# Reading the interface of a minibinder against a DUF4265 protein

The starting design is a helical minibinder of 93 residues that lays its second helix across a DUF4265 domain-containing protein from Actinomycetes. All structures and binding outcomes here come from computation, not experiment.

Target sequence, possibly one domain of the protein: MEHATKVHVRLAVEGGWPPVAFEEVSVKALGDHLYELASPPAFANRLAVGDVVRVVHHGSPEQVWVDSIIESSGHSTVRVVFFRAAGQDSEDNLRRELVRLGAKIHETTLDGMISVDIPAEVDYEAVRTVLQEGESRNFWEFDEGAISSLHDRDA

Starting design: SLEELIEEAKEEAQEILKKMIKKAGPYGDSFSLMALFNIRMRKREKEPPEKRRKAIKDFLEDAYLIVKDMKSLSEEDKEEFKSQIKELLFRLS

Modelled complex:
């Protein structure tokens, strides 16, 4: 079994957020300088699991950087940051609901933040409704990092 | 103006959070508060001024409660940050 490869993504840092200028994402090599995203980014926008990207080699020491998106997978990426004051039950309930709806949760390097892969076949309106409800109750904030055309019905 | 008040409050809230990160270190509570604030402000940047003002007030009220119980801060630092948050809340009222 081949190990996953990692590539770098530049981040647009504004007002101290996100807290890093670059993010490493897991990918699978497809050949011809093309890679497929294997995990949803925690900070980068416009990228989702399964997206095909072209990379460039840059820097000293040389690193592999995403240059352009070649093909969208139809997956979406959302990020959730939990209010600690809302308690563990709200986090546990959301995680359970996301999995039930077909979403895939990835932990991030920030405590209390998850990155969520929304496969193309998932009913994103159902996911968004759950996220918006908790947001309105101050259980968390969520960020629509990448919403595919399959999930974006005039959002 | 209300727009000037909102921009000043955003800058002051950001400075409070930056200072909190310096004092508490790279711990989840202080970074999580920064994440929550930035996401909240970005999502509401095109909303009417009164809604943006309320969003900042709601955040600061939650932040006050979190700071009160933060184990990564000394009691002196907790009181200082709580005082700064309350002053900003008063100006937004």
């Amino acid at each position: 079994m081949e190990h996953a490869t990692k590539v770098h993504v530049r981040l647009a840092v504004e007002g101290g957020w996100p807290p890093v200028a670059f993010e490493e994402v897991s990918v699978k090599a497809l050949g011809d300088h093309l890679y497929e995203l294997a995990s949803p980014p925690a900070f980068a926008n416009r990228l989702a699991v399964g997206d095909v990207v072209r990379v460039v080699h840059h820097g000293s020491p040389e690193q592999v950087w995403v240059d352009s998106i070649i093909e969208s997978s139809g997956h979406s990426t959302v990020r959730v940051v939990f209010f600690r004051a809302a308690g563990q039950d709200s986090e546990d309930n959301l995680r359970r609901e996301l999995v039930r709806l077909g979403a895939k949760i990835h932990e991030t390097t920030l405590d209390g933040m998850i990155s969520v892969d929304i496969p193309a076949e998932v009913d994103y309106e159902a996911v968004r409704t759950v996220l918006q409800e908790g947001e309105s109750r101050n259980f968390w904030e969520f960020d629509e990092g990448a919403i595919s055309s399959l999930h974006d019905r005039d959002a | 103006s209300l727009e000037e008040l909102i921009e000043e409050a955003k800058e002051e809230a950001q400075e409070i959070l930056k200072k909190m990160i310096k004092k508490a270190g790279p711990y989840g509570d202080s970074f999580s508060l920064m994440a929550l604030f930035n996401i909240r402000m970005r999502k509401r940047e095109k909303e009417p001024p009164e809604k943006r003002r309320k969003a900042i007030k709601d955040f600061l009220e939650d932040a006050y409660l979190i700071v009160k119980d933060m184990k990564s801060l000394s009691e002196e630092d907790k009181e200082e940050f709580k005082s700064q948050i309350k002053e900003l809340l008063f100006r937004l009222s």

Early in helix 2, the binder's F31 touches the target's L110, and its S32 hydrogen-bonds to the target backbone at D111. Binder M34, A35 and N38 gather around W17 in a target loop, while binder L36 and I39 cover the target's strands around V81 and E141. Farther along, the chemistry turns to charge: binder R40, K43 and R44 form salt bridges with an acidic patch made by target E135 and E141. From the neighbouring helices, binder Q14 and D62 reach target G15 and F83, respectively.

Each trial mutates the working design, meaning the best binder so far, and is compared with it.

## Trial 1: Position 62

D to F at position 62 leaves predicted binding essentially unchanged. Both side chains reach from helix 3 to the target's F83. An aromatic partner might seem the better match, but contacts shift elsewhere: binder K43 gains a salt bridge to target E141, for example, while binder D29 loses its bridge to target R84. The gains and losses may cancel, and the working design keeps D62.

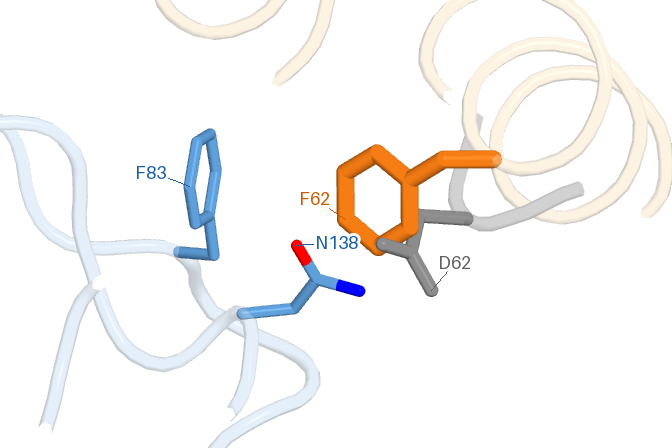
D to F at position 62 beside target F83 and N138, with the old side chain gray, the new one orange and target residues blue. Dashes in these pictures mark polar contacts in a single prediction; the discussion ignores those that don't recur across predictions.

## Trial 2: Position 43

K to G at position 43 is predicted to be harmful. This helix 2 lysine pairs with the target's E135 and hydrogen-bonds to its backbone at F142. Glycine has no side chain for either job and tends to loosen helices. Both effects could matter, although the variant cannot be placed reliably on the target. K43 stays.

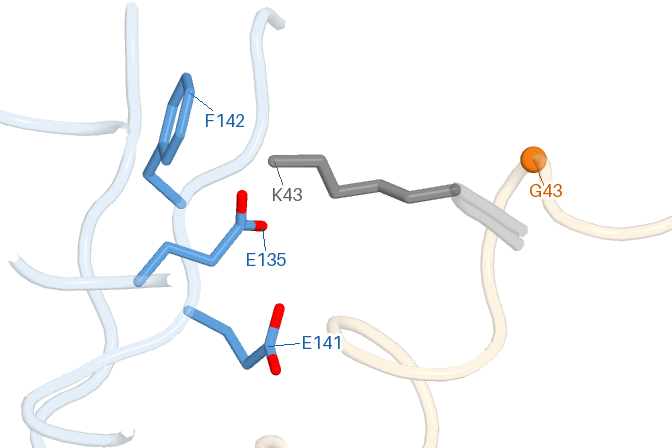
K to G at position 43, laid onto the earlier design's pose, near target E135, E141 and F142.

## Trial 3: Positions 39, 43 and 44

Combining I to K at position 39, K to I at position 43 and R to Y at position 44 greatly reduces predicted binding. In the working design, I39 lies against target V81, E141 and D143, and binder K43 and R44 engage the acidic patch. The new arrangement is uncertain. Moving charge to a packing position while removing it from the salt bridges plausibly mismatches the surface, but no single mutation can be blamed. None is kept.

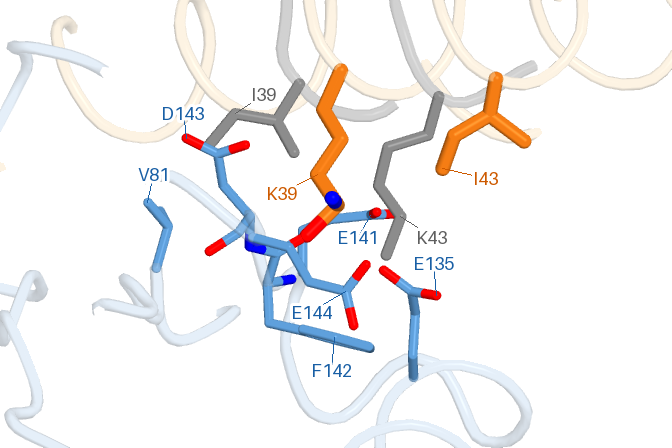
I to K at position 39 and K to I at position 43, with target V81, E135, E141 and D143.

## Trial 4: Positions 36, 43 and 69

A variant with L to I at position 36, K to Y at position 43 and D to W at position 69 comes out behind in the prediction. Binder L36 rests on target V81, F83 and E141, whereas binder D69, in helix 3, has no consistent partner. Losing the charge at position 43 or reshaping position 36 could hurt, but the variant has no dependable placement to inspect. It is set aside.

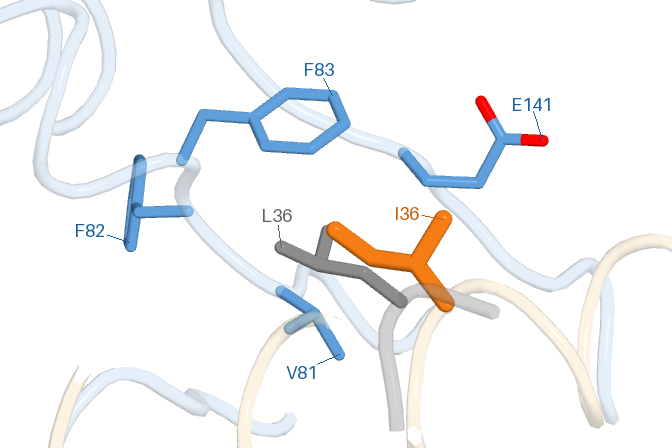
L to I at position 36 among target V81, F82, F83 and E141.

## Trial 5: Position 31

F to A at position 31 is predicted to boost binding greatly. Alanine still touches the target's L110, and new contacts appear farther away: binder R40 meets target F83, binder R42 forms a salt bridge with target D143, and binder L65 reaches target A85. The bulky ring may have been keeping the helices from settling against the target. A31 enters the working design.

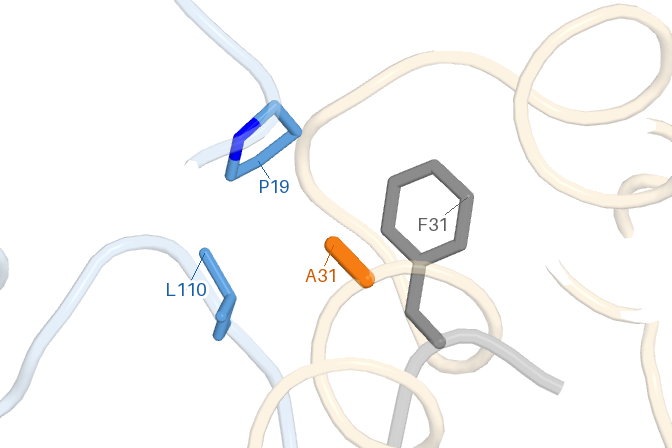
F to A at position 31 next to target P19 and L110.

## Trial 6: Position 31

A to E at position 31 is predicted to be severely damaging. Alanine offers the target's L110 a methyl group, whereas glutamate brings a longer, charged side chain, and its variant finds no well-defined position. Taken with the phenylalanine result, this suggests a tight, nonpolar site. A31 remains.

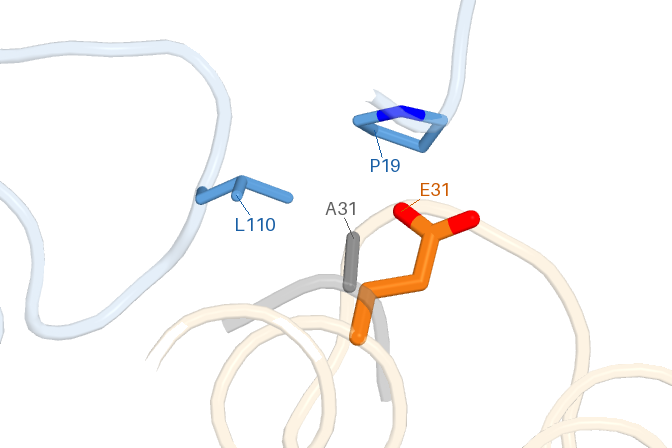
A to E at position 31, shown with target P19 and L110.

## Trial 7: Position 35

With A to Q at position 35, predicted binding is sharply reduced. Alanine sits in the middle of helix 2 against the target's W17. Glutamine instead reaches target F43 and M113, while binder D62 stops packing against target R84. A polar amide may be costly to bury among such nonpolar neighbours, so reaching new partners need not help. The working design retains A35.

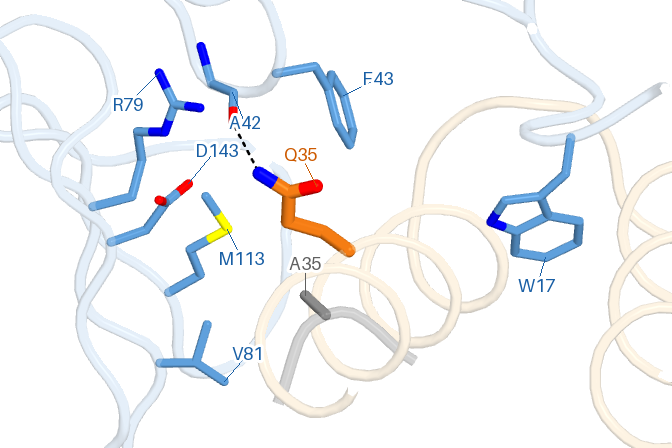
A to Q at position 35, with target residues including W17, F43 and M113.

## Trial 8: Position 27

Y to S at position 27 is predicted to diminish binding. From the loop before helix 2, tyrosine leans on the target's V20, while serine makes no lasting contact. It is probably too short to cover that nonpolar surface, and Y27 is retained.

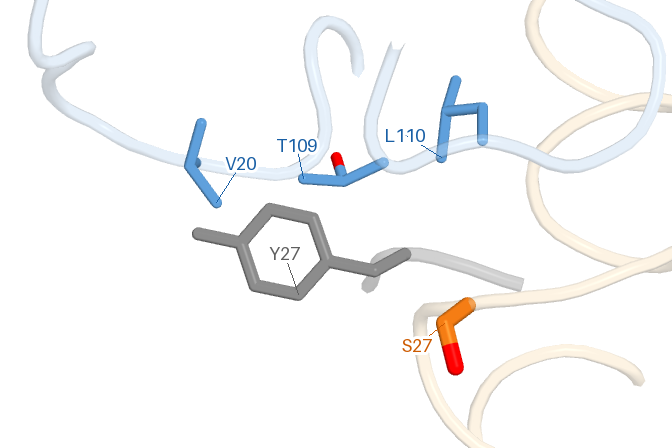
Y to S at position 27 near target V20, T109 and L110.

## Trial 9: Positions 21, 35 and 44

Together, I to M at position 21, A to I at position 35 and R to N at position 44 come out far behind in the prediction. Binder I21 has no regular target partner, but A35 touches target W17 and binder R44 pairs with target E141. Isoleucine could crowd its site, and asparagine cannot form a salt bridge. With the variant's placement unresolved, these remain possibilities. The working design stands.

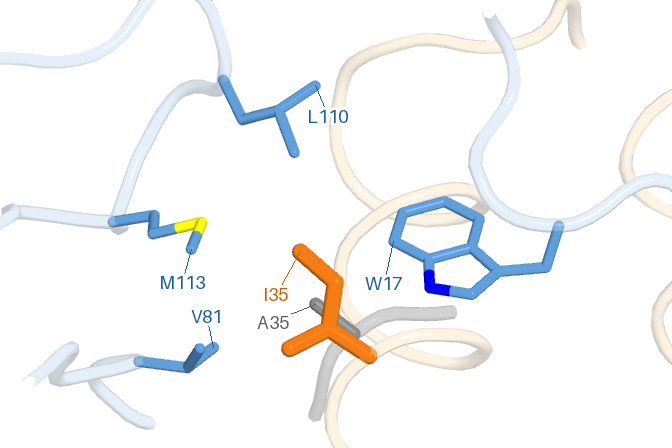
A to I at position 35 among target W17, V81, L110 and M113.

## Trial 10: Position 32

S to T at position 32 is predicted to be advantageous. Threonine preserves serine's hydrogen bond to the backbone of target D111 and adds packing against target D111 and G112. Its extra methyl group seems to fill space between helix 2 and this loop without sacrificing the hydroxyl. T32 is carried forward.

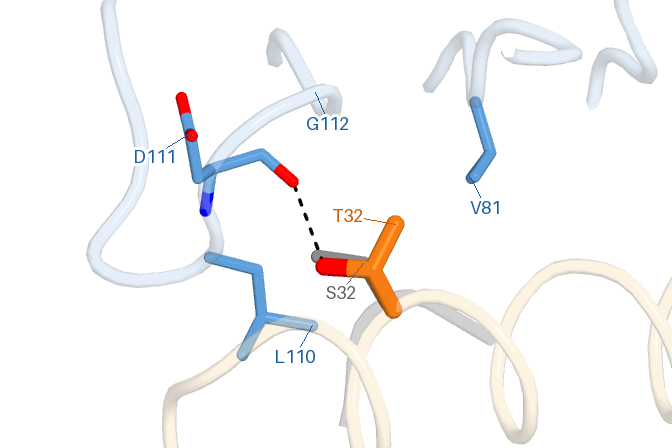
S to T at position 32 beside target L110, D111 and G112.

## Trial 11: Positions 32 and 44

Pairing T to W at position 32 with R to V at position 44 is predicted to be very harmful. Tryptophan replaces a compact, hydroxyl-bearing residue beside target D111 and G112, and valine removes the charge facing target E141. No trustworthy complex emerges, so crowding and lost attraction are both candidate explanations. Neither mutation is adopted.

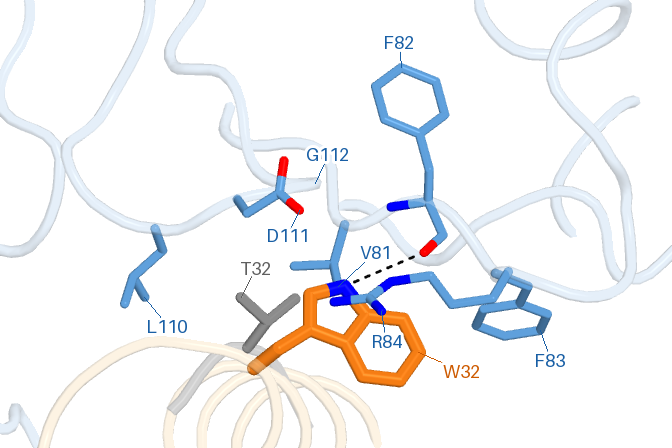
T to W at position 32, with target residues including F83, D111 and G112.

## Trial 12: Position 21

I to T at position 21 reduces predicted binding. Neither residue consistently touches the target from this spot in helix 1, so contacts do not explain the result. A smaller, more polar side chain might disturb the binder's own packing. I21 stays.

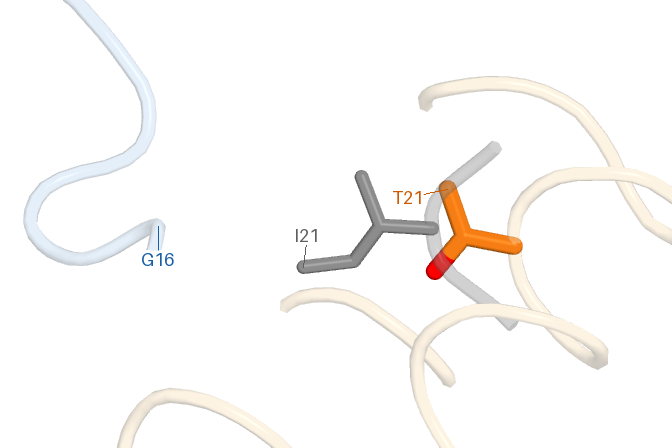
I to T at position 21, shown with target G16.

## Trial 13: Position 77

D to E at position 77 is predicted to be harmless, with no clear gain. The mutation lengthens a helix 4 side chain while preserving its charge, and neither version engages the target. The working design keeps D77.

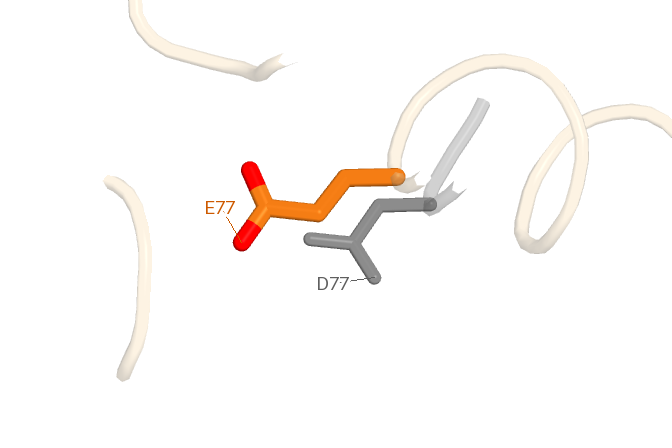
D to E at position 77, with no target residue near enough to draw.

## Trial 14: Position 35

A to V at position 35 is predicted to be tolerated, finishing about level. Valine keeps the contact with target W17 and extends to target F43 and M113. Binder I39 and R42 also meet W17, but binder Y27 loses target V20 and T109, perhaps offsetting the gains. The contrast with glutamine suggests room for modest, nonpolar bulk. A35 remains in place.

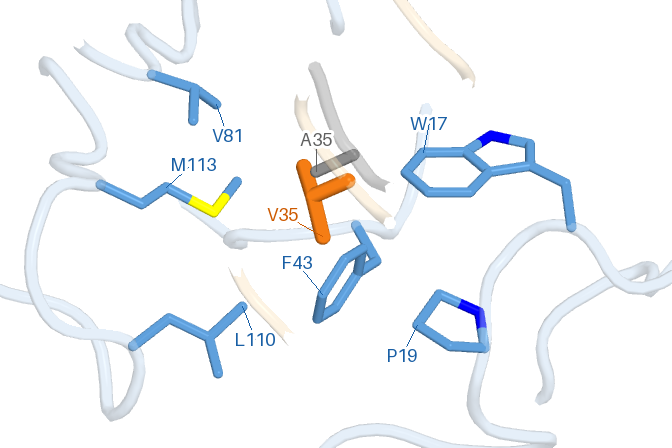
A to V at position 35, with target W17, F43, V81 and M113.

## Trial 15: Positions 32 and 39

Predicted binding falls steeply with T to A at position 32 and I to K at position 39. Alanine lacks the hydroxyl suited to the target's D111 backbone. Lysine might look attractive near target E141 and D143, but isoleucine may supply a packing shape that charge cannot replace. The modelled arrangement is unreliable, the effects cannot be separated, and both mutations are dropped.

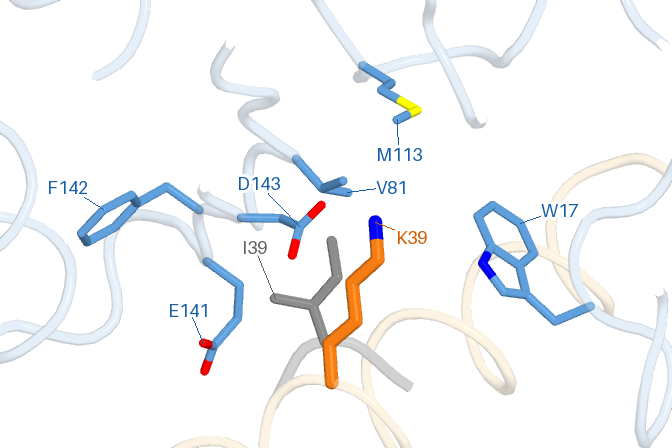
I to K at position 39 near target W17, V81, E141 and D143.

## Trial 16: Positions 38, 43 and 62

The combination of N to L at position 38, K to L at position 43 and D to K at position 62 is predicted to be highly damaging. Binder N38 touches target W17, and binder K43 pairs with target E135. In the working design, D62 also hydrogen-bonds to the target backbone at R84 and A85. Lysine cannot accept such bonds and might repel R84, though the variant's contacts are unclear and any of the mutations could contribute. None is retained.

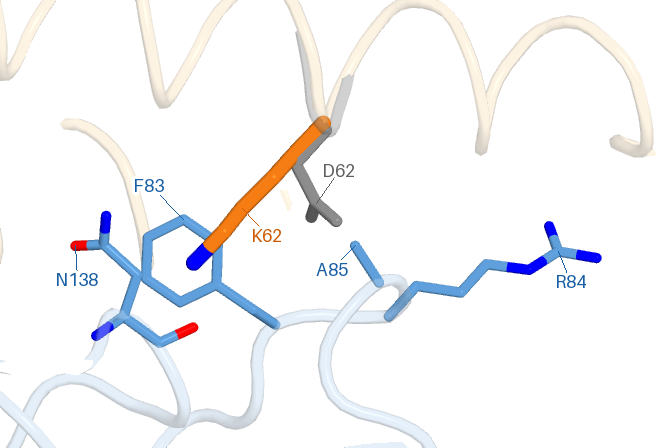
D to K at position 62, laid onto the earlier design's pose, with target F83, R84, A85 and N138.

## Trial 17: Positions 56 and 66

I to L at position 56 and I to V at position 66 are jointly predicted to be helpful. Both lie in helix 3. Position 56 has no persistent target contact before or after, and position 66 rests against target R84 either way. The contacts offer no explanation, although a subtle adjustment of the helix is conceivable. Both join the working design.

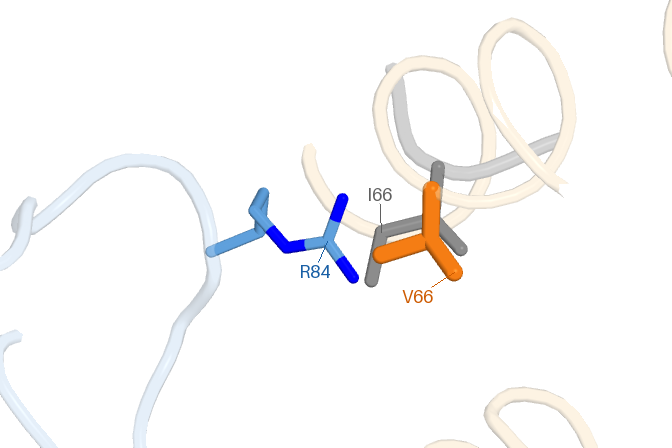
I to V at position 66 beside target R84.

## Trial 18: Positions 24, 30 and 58

A to D at position 24, S to G at position 30 and D to V at position 58 together come out ahead in the prediction. Positions 24 and 30, in helices 1 and 2, lack stable target contacts in either form. In helix 3, position 58 trades a hydrogen bond with target N138 for packing against it, while binder A35 loses touch with target V81. Valine may be easier to shield from water than aspartate, but the credit belongs to the set, which is kept whole.

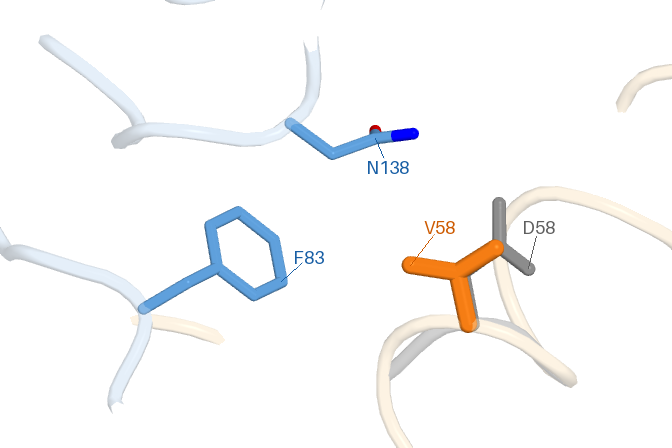
D to V at position 58 near target F83 and N138.

## The final design

The best design overall comes from trial 18 and is far ahead of the start in predicted binding. Its new residues are D24, G30, A31, T32, L56, V58 and V66, and its interface is modelled with confidence.

Final design: SLEELIEEAKEEAQEILKKMIKKDGPYGDGATLMALFNIRMRKREKEPPEKRRKALKVFLEDAYLVVKDMKSLSEEDKEEFKSQIKELLFRLS

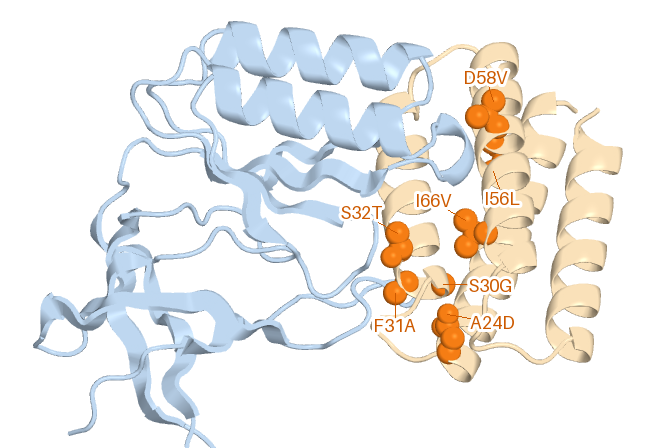
The whole final complex, with the target pale blue, the binder pale orange and side chains that differ from the start as orange spheres.

## What this target wants from a binder

The predictions favor a closely fitting helix 2 with compact side chains near its start. Alanine suits position 31 against target P19 and L110, threonine suits position 32 against target D111 and G112, and alanine or valine suits position 35 against target W17. Larger residues surround them: binder Y27 covers target V20, binder M34 and N38 flank W17, and binder L36 and I39 rest on the target's strands.

Farther along, the favored designs present positive charge at positions 40, 42, 43 and 44 to the target's E135, E141 and D143, with the most direct evidence for binder K43. Helix 3 completes the interface, placing V58 against target N138 and its D62, L65 and V66 along target residues F83 to A85.

The predictions argue against a bulky or acidic residue at position 31, glutamine at 35, and cutting back the side chains at 27 or 43. Tryptophan at 32, isoleucine at 35, lysine at 39 or 62 and loss of charge at 44 also look risky, though each appears only alongside other mutations.